A leucine on an exposed loop marks this site on the glycosyl transferase family 1 domain-containing protein from Escherichia coli, the target of a 63-residue minibinder. All structures here were predicted, and every verdict on binding was computed from them rather than measured.

Target sequence: MNKSLVRNNNKKDVRIFYPAVPRIFKNFEVIIRAAQILQDKNIHFYLTFDGTENKYAKRIYKLASELKNVHFLGYLNATEMVNFYQDSDIICFPSKLETWGLPLSEAKTYKKWIFAADLPYAHEVLYNYSKTRYFPFDDEKILVRYILEYTSKNMHEDIKNSRVNFNNVRCIDWF

Starting binder: MTKEESEAAIAAEKEFIRRAFRYNYEGEPDPEYRRKKAREDERWIAENAEYIEDAAIQLERAQ

Folding the sequences together gives this model.
């Protein structure tokens, strides 16, 4: 049975997807803290584990146990991954580290807003992607601010990123 | 899974984490800053060892 999101044309929810295995450097804690702040809004977070995989997964599941806006999807196959990328509004990458950034690079192909940790790996992968915001990995308040800007239609593309030459991997020195 | 295999998986995971963290500051010119960050990383690894070690073992078993 394929997992998917259902959209209701008469309701406007905001769906945030973070596809990652439950390892401690993936930083699900900032997601849980943001979800706590947003729990009275129609804003929902989707995570790709079920809380049984390891001790860290169990800890994150327990931290979210009283939150109705955090959804533990378990493992997603390739078709399900495509469905969640397509049906989400925002792709979130709060990871403290990545080696290749393949999930983040893949997220660009769906042309969604991407909110990523303000770290060198994320800037390198997203150097030419205009629908992006960077937040300090431990600061859920800035992440929440960007989510609320999205929900209120006050979010504009980063024109400076769209002008960056593909030869130039540094996009953070716009001063 | 043998004790030796478990220890190897754990050591590899911790080394992967060290290298990946280092990527975030290895280009910084101040060596004192880089040493401070490396000490912070080692403290973080030690503080989270239970979760790091468990994840390394579970990942190895899944293969």
């Amino acid at each position: 049975m394929n997992k998917s999101l259902v959209r209701n044309n008469n309701k406007k929810d905001v769906r945030i997807f973070y596809p990652a295995v439950p390892r401690i450097f993936k930083n699900f804690e900032v997601i849980i803290r943001a979800a706590q702040i947003l729990q009275d809004k129609n804003i929902h977070f989707y995570l790709t584990f079920d809380g049984t995989e390891n001790k860290y997964a169990k800890r994150i599941y327990k931290l979210a146990s009283e939150l109705k806006n955090v959804h533990f999807l378990g493992y997603l196959n390739a078709t399900e991954m495509v469905n969640f990328y397509q049906d989400s509004d925002i792709i979130c990458f709060p990871s403290k580290l990545e080696t290749w950034g393949l999930p983040l690079s893949e997220a660009k192909t769906y042309k969604k807003w991407i909110f990523a940790a303000d770290l060198p790996y994320a800037h390198e992968v997203l150097y030419n992607y205009s629908k992006t915001r960077y937040f300090p990995f431990d600061d859920e308040k800035i992440l929440v601010r960007y989510i609320l800007e999205y929900t209120s239609k006050n979010m504009h593309e980063d024109i400076k990123n769209s002008r960056v030459n593909f030869n130039n991997v540094r996009c953070i020195d716009w001063f | 899974m043998t004790k030796e295999e478990s220890e190897a998986a754990i050591a590899a995971e911790k080394e992967f984490i060290r290298r990946a963290f280092r990527y975030n500051y290895e280009g910084e010119p101040d060596p004192e800053y880089r040493r401070k960050k490396a000490r912070e990383d080692e403290r973080w690894i030690a503080e989270n060892a239970e979760y790091i070690e468990d994840a390394a073992i579970q990942l190895e078993r899944a293969q």

That leucine is target Leu97, and in the starting model Phe16, Ala20 and Phe21 from the binder's first helix gathered around it. The second helix laid Trp44 over target Ile24 and Phe25, and Tyr51 against target Ile24, Lys55, Tyr56 and Arg59. Salt bridges joined binder Glu13 to target Arg23 and binder Glu50 to target Lys55. Each design was made from, and compared with, the best one so far, called the baseline.

With Phe21→Lys + Tyr23→Glu, the binder's predicted association with the target deteriorated sharply. In the first helix, Phe21 had rested on target Leu97, while Tyr23 had touched target Tyr121 and hydrogen-bonded to Glu124. The variant could not be placed reliably. A charge beside leucine and an acid beside glutamate are both plausible liabilities, but neither was tested alone.

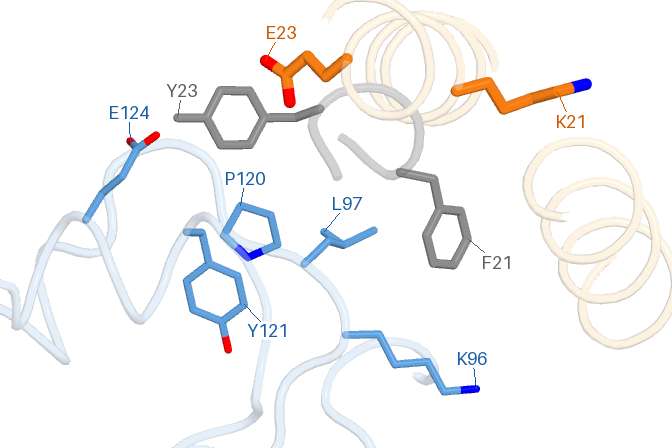
Phe21→Lys + Tyr23→Glu overlaid on the earlier pose, with old side chains in gray, new ones in orange and target residues, including Leu97, Tyr121 and Glu124, in blue. Only one of the repeated predictions is pictured each time, with dashes for its possible hydrogen bonds; the text counts only contacts that most of the models share.

After Ala55→Phe, computed affinity increased. This second-helix alanine had only grazed target Asn54, whereas the ring reached target Arg23, whose long side chain and flat charged tip probably suited an aromatic partner. Phe55 entered the baseline.

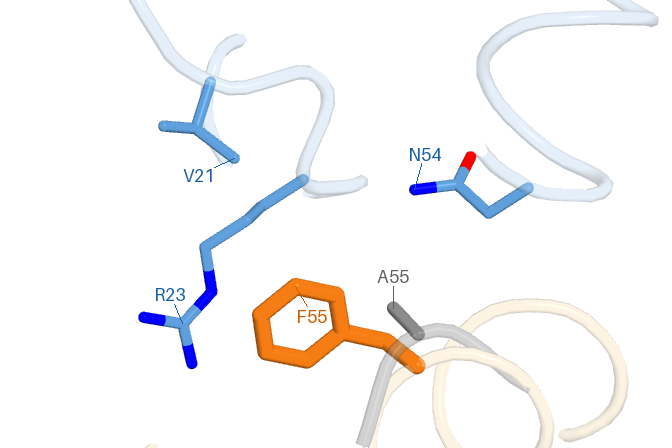
Ala55→Phe with target Val21, Arg23 and Asn54.

Phe21→Leu improved predicted binding and was also carried forward. Leucine kept the contact with target Leu97 and added Lys96, suggesting that a branched side chain fitted this loop better than a ring. Other contacts rearranged too, with binder Trp44 reaching target Lys96 and binder Asn24 moving from target Pro120 to Leu119.

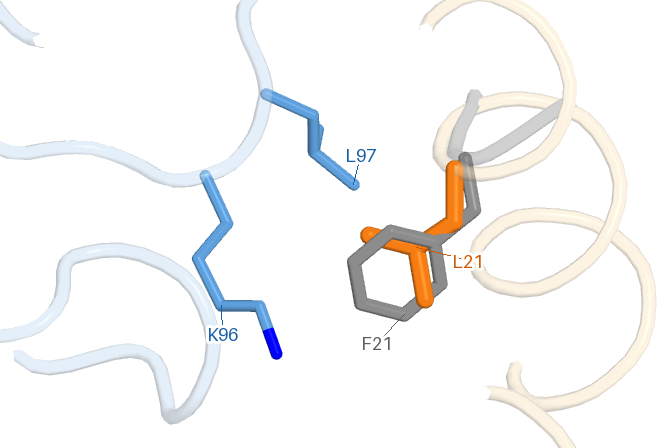
Phe21→Leu with target Lys96 and Leu97.

With Tyr23→Leu + Phe55→Gln, the modelled association seemed to hold, leaving the baseline unchanged. Leu23 gave up the hydrogen bond to target Glu124 and hardly reached Pro120. Gln55 still lay against target Arg23 and added a hydrogen bond to Asn54. A loss may have offset a gain, or both mutations may have mattered little.

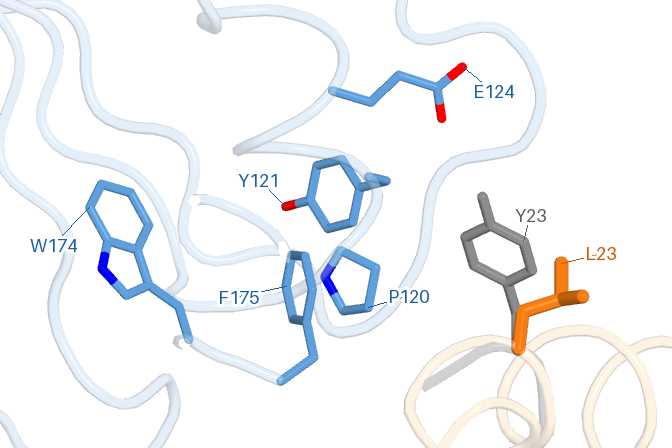
Tyr23→Leu with target Pro120, Tyr121 and Glu124.

Following Ala20→Gly, expected affinity fell steeply, and no dependable pose emerged. The alanine's methyl group had sat against target Leu97. Glycine removes that group and makes a helix more flexible, either of which might have mattered in this particular sequence.

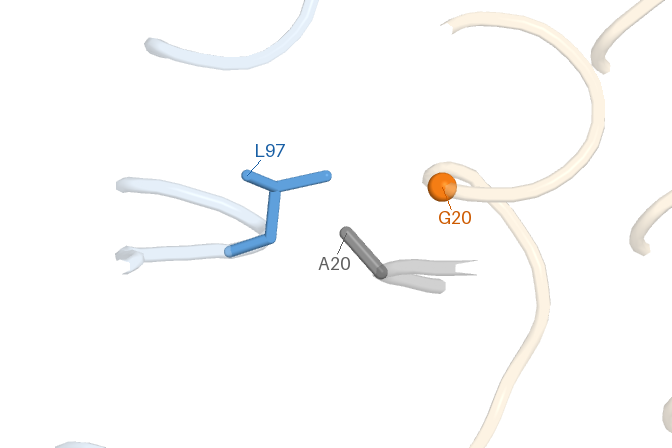
Ala20→Gly overlaid on the earlier pose, beside target Leu97.

Ala20→Gly + Tyr23→Arg improved computed binding, and both mutations joined the baseline. Gly20 only brushed target Leu97, and Arg23 exchanged the hydrogen bond to target Glu124 for glancing contact with Glu98, Thr99 and Pro120. Binder Asn24 also regained target Pro120. Since glycine alone had fared so badly, arginine evidently changed how it was tolerated, perhaps through attraction to the target's nearby glutamates or by favoring the helix. Such sparse contacts do not settle the reason, and arginine was never tried alone.

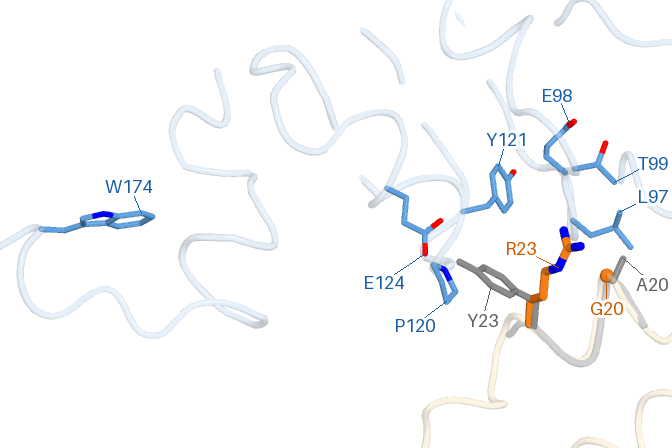
Ala20→Gly + Tyr23→Arg with target Leu97, Glu98, Thr99, Pro120 and Glu124.

With Tyr51→Phe, the predicted association became far weaker. The tyrosine had lain among target Ile24, Lys55, Tyr56 and Arg59, but now the binder shifted, leaving Phe51 without a consistent partner and taking binder Phe16 off target Leu97. The missing hydroxyl had no identified hydrogen bond to the target, so the old contacts do not explain so large a response.

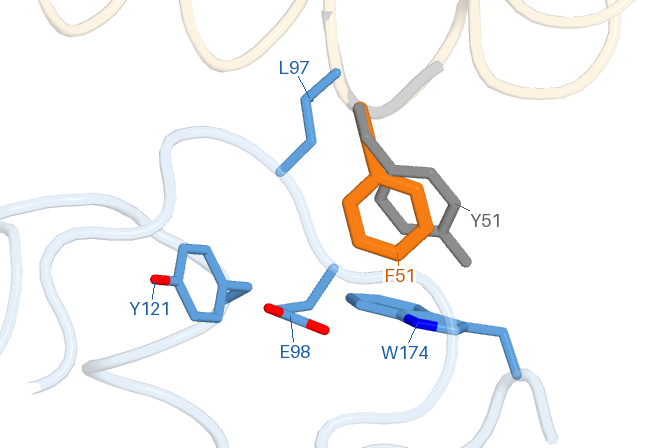
Tyr51→Phe with the old binder overlaid on the new pose, showing target Leu97, Glu98, Tyr121 and Trp174.

After Tyr51→Glu, modelled affinity stayed about level. Glutamate lost target Ile24 but kept Lys55 and Tyr56 and formed a salt bridge with Arg59, which also gained a hydrogen bond from binder Asn48. Polar pairing on this basic patch may have made up for the missing ring. The baseline kept its tyrosine.

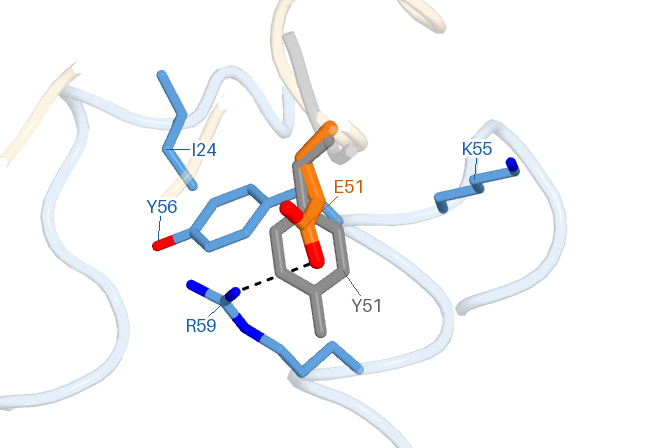
Tyr51→Glu with target Ile24, Lys55, Tyr56 and Arg59.

Tyr51→Met severely impaired predicted binding, and the binder's placement became uncertain. Methionine offered neither the ring that had covered the patch around target Tyr56 nor a charge to pair with target Arg59. That is a possible reason, though there were no trustworthy new contacts to check it against.

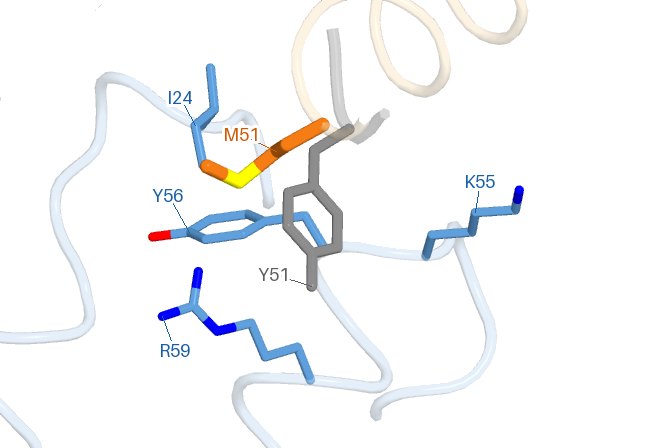
Tyr51→Met overlaid on the earlier pose, with target Ile24, Lys55, Tyr56 and Arg59.

With Asn48→Thr, the computed association was essentially unchanged, and the mutation was not kept. Threonine leaned on target Ile24 from the second helix just as asparagine had, so one small polar side chain apparently stood in for the other.

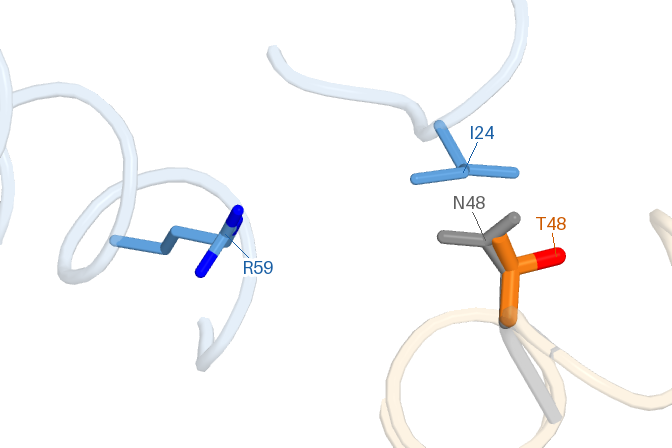
Asn48→Thr with target Ile24 and Arg59.

Following Asn24→Trp, predicted affinity dropped a long way. In the first helix, asparagine had hydrogen-bonded to the backbone of target Lys96 and nestled against Leu119 and Pro120. Tryptophan kept a bond to that backbone and the Pro120 contact, and traded target Leu119 for Leu97 and Tyr121. Those contacts look reasonable and do not explain the drop, although the bulky ring may have fitted poorly.

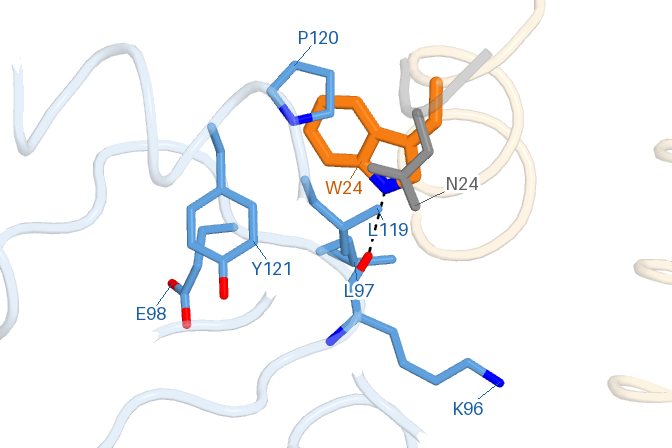
Asn24→Trp with target Lys96, Leu97, Leu119, Pro120 and Tyr121.

Asn48→His greatly weakened modelled binding and left no credible arrangement of the complex. Both asparagine and threonine had fitted against target Ile24, so the larger, rigid imidazole may have been hard to accommodate in the same space.

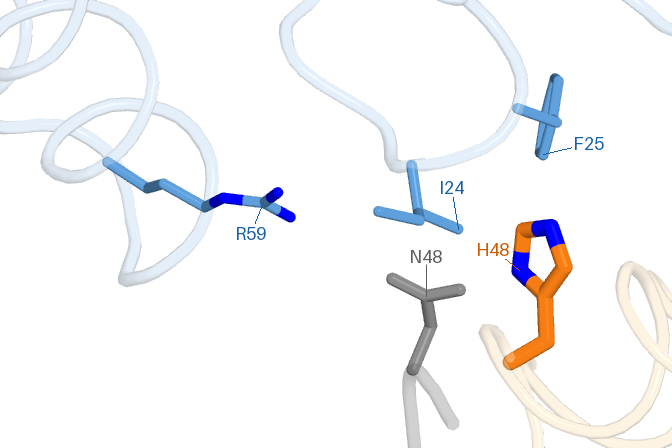
Asn48→His overlaid on the earlier pose, with target Ile24, Phe25 and Arg59.

With Glu13→Gln + Ile17→Trp, the expected association deteriorated badly, and the model could not settle on a pose. From the first helix, Glu13 had formed a salt bridge with target Arg23 and Ile17 had pressed on target Phe25. Losing the charge, crowding the phenylalanine or both could have been responsible.

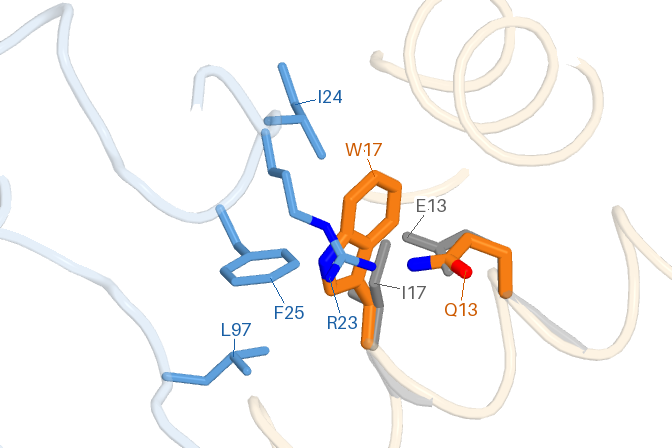
Glu13→Gln + Ile17→Trp overlaid on the earlier pose, with target Arg23, Ile24, Phe25 and Leu97.

After Asp54→Trp + Phe55→Asp, computed affinity decreased. Trp54 lay against target Asn54 and Lys55 but lacked the aspartate's hydrogen bond to the Lys55 backbone. Asp55 replaced ring packing on target Arg23 with a salt bridge, and binder Gln58 lost its hydrogen bond to the backbone of target Glu53. The new contacts apparently did not repay these losses, though neither mutation can be blamed individually.

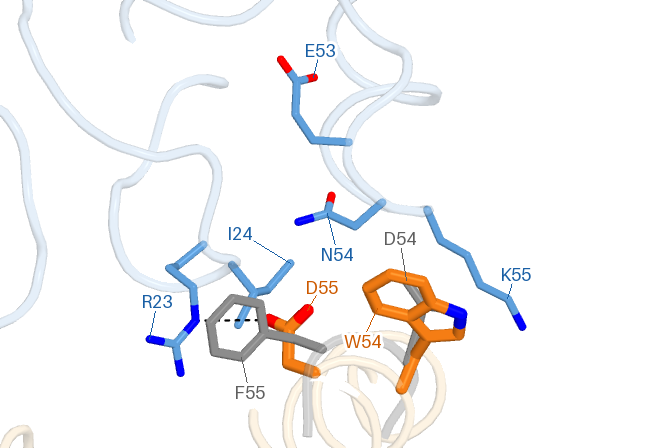
Asp54→Trp + Phe55→Asp with target Arg23, Glu53, Asn54 and Lys55.

Asn24→Gln made little difference to predicted binding, so asparagine stayed. The longer amide kept target Pro120, swapped Leu119 for Tyr121, and moved its backbone hydrogen bond from Lys96 to Tyr121. Set beside the tryptophan result, this suggested that a modest size mattered more here than the exact bonding partner.

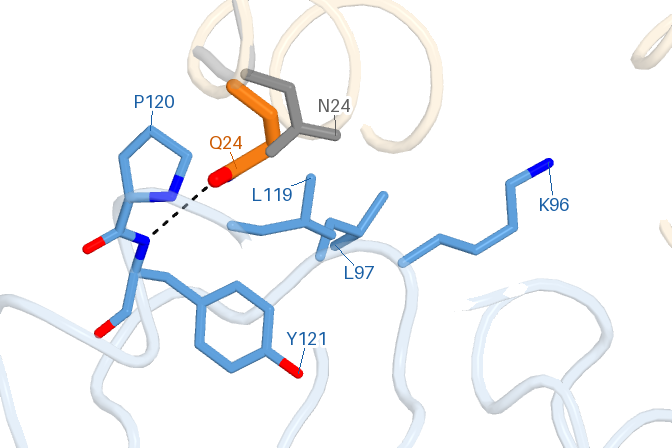
Asn24→Gln with target Lys96, Leu119, Pro120 and Tyr121.

With Tyr51→Phe + Arg61→Glu, the modelled association held, and the baseline stood. This time Phe51 retained the tyrosine's contacts with target Ile24, Lys55, Tyr56 and Arg59, so the hydroxyl was dispensable in this context. Binder position 61 made no lasting target contact before or after. The contrast with Tyr51→Phe alone could reflect overall charge or uncertainty in the predicted pose, but the contacts cannot say which.

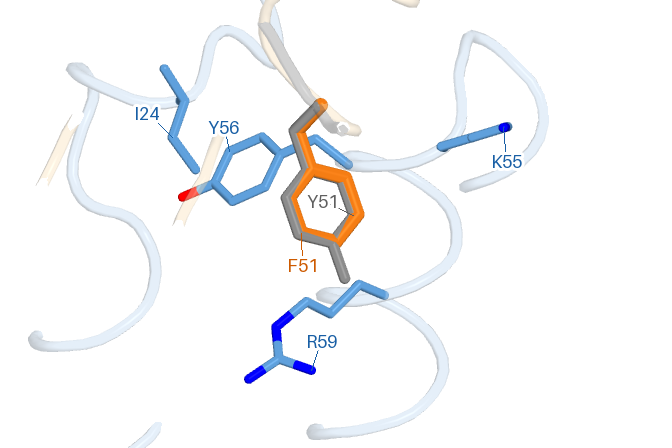
Tyr51→Phe with target Ile24, Lys55, Tyr56 and Arg59.

Following Trp44→Tyr, expected affinity stayed put, and tryptophan was retained. Tyrosine kept the contact with target Lys96 and gave up packing against target Ile24 and Phe25, but its new hydrogen bond to the Ile24 backbone may have compensated.

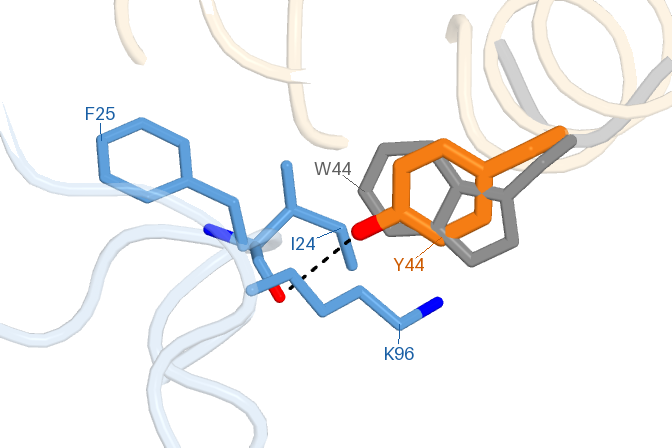
Trp44→Tyr with target Ile24, Phe25 and Lys96.

The best design overall carried Ala20→Gly + Phe21→Leu + Tyr23→Arg + Ala55→Phe. Its predicted binding ranked far above that of the start, and its interface was modelled with confidence.

Final binder: MTKEESEAAIAAEKEFIRRGLRRNYEGEPDPEYRRKKAREDERWIAENAEYIEDFAIQLERAQ

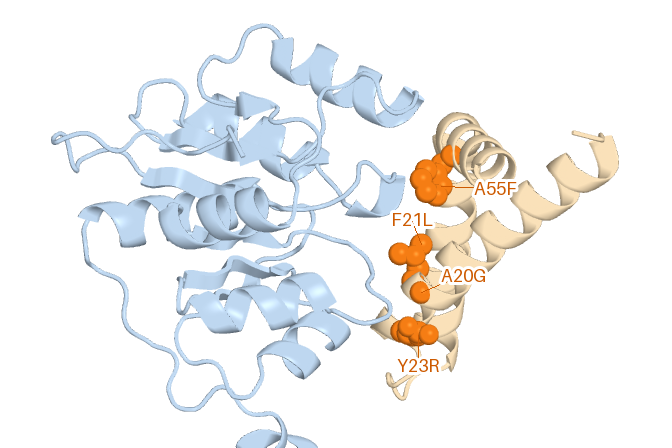
The whole final complex, with the target in pale blue, the binder in pale orange and side chains that differ from the start as orange spheres.

For this target, the predictions favored hydrophobic cover over target Ile24, Phe25 and Leu97, supplied by binder Phe16, Ile17, Leu21, Trp44 and Ile52. Leucine did better than phenylalanine at binder position 21, tyrosine could substitute at 44, and phenylalanine beat alanine at 55, where it reached target Arg23. Around that core, the best model paired binder Glu13 and Glu50 with target Arg23 and Lys55, and used binder Asn24, Asp54 and Gln58 to hydrogen-bond to the target backbone.

The predictions also favored an amide at binder position 24 and a small polar residue at 48. Position 51 accepted tyrosine or glutamate against the target's basic patch, with phenylalanine holding up only alongside Glu61. Likewise, glycine at 20 was favored only together with binder Arg23. The single changes they argued against were tryptophan at 24, histidine at 48 and methionine at 51. Three pairs were also disfavored, with the blame unresolved in each: Phe21→Lys + Tyr23→Glu, Glu13→Gln + Ile17→Trp, and Asp54→Trp + Phe55→Asp.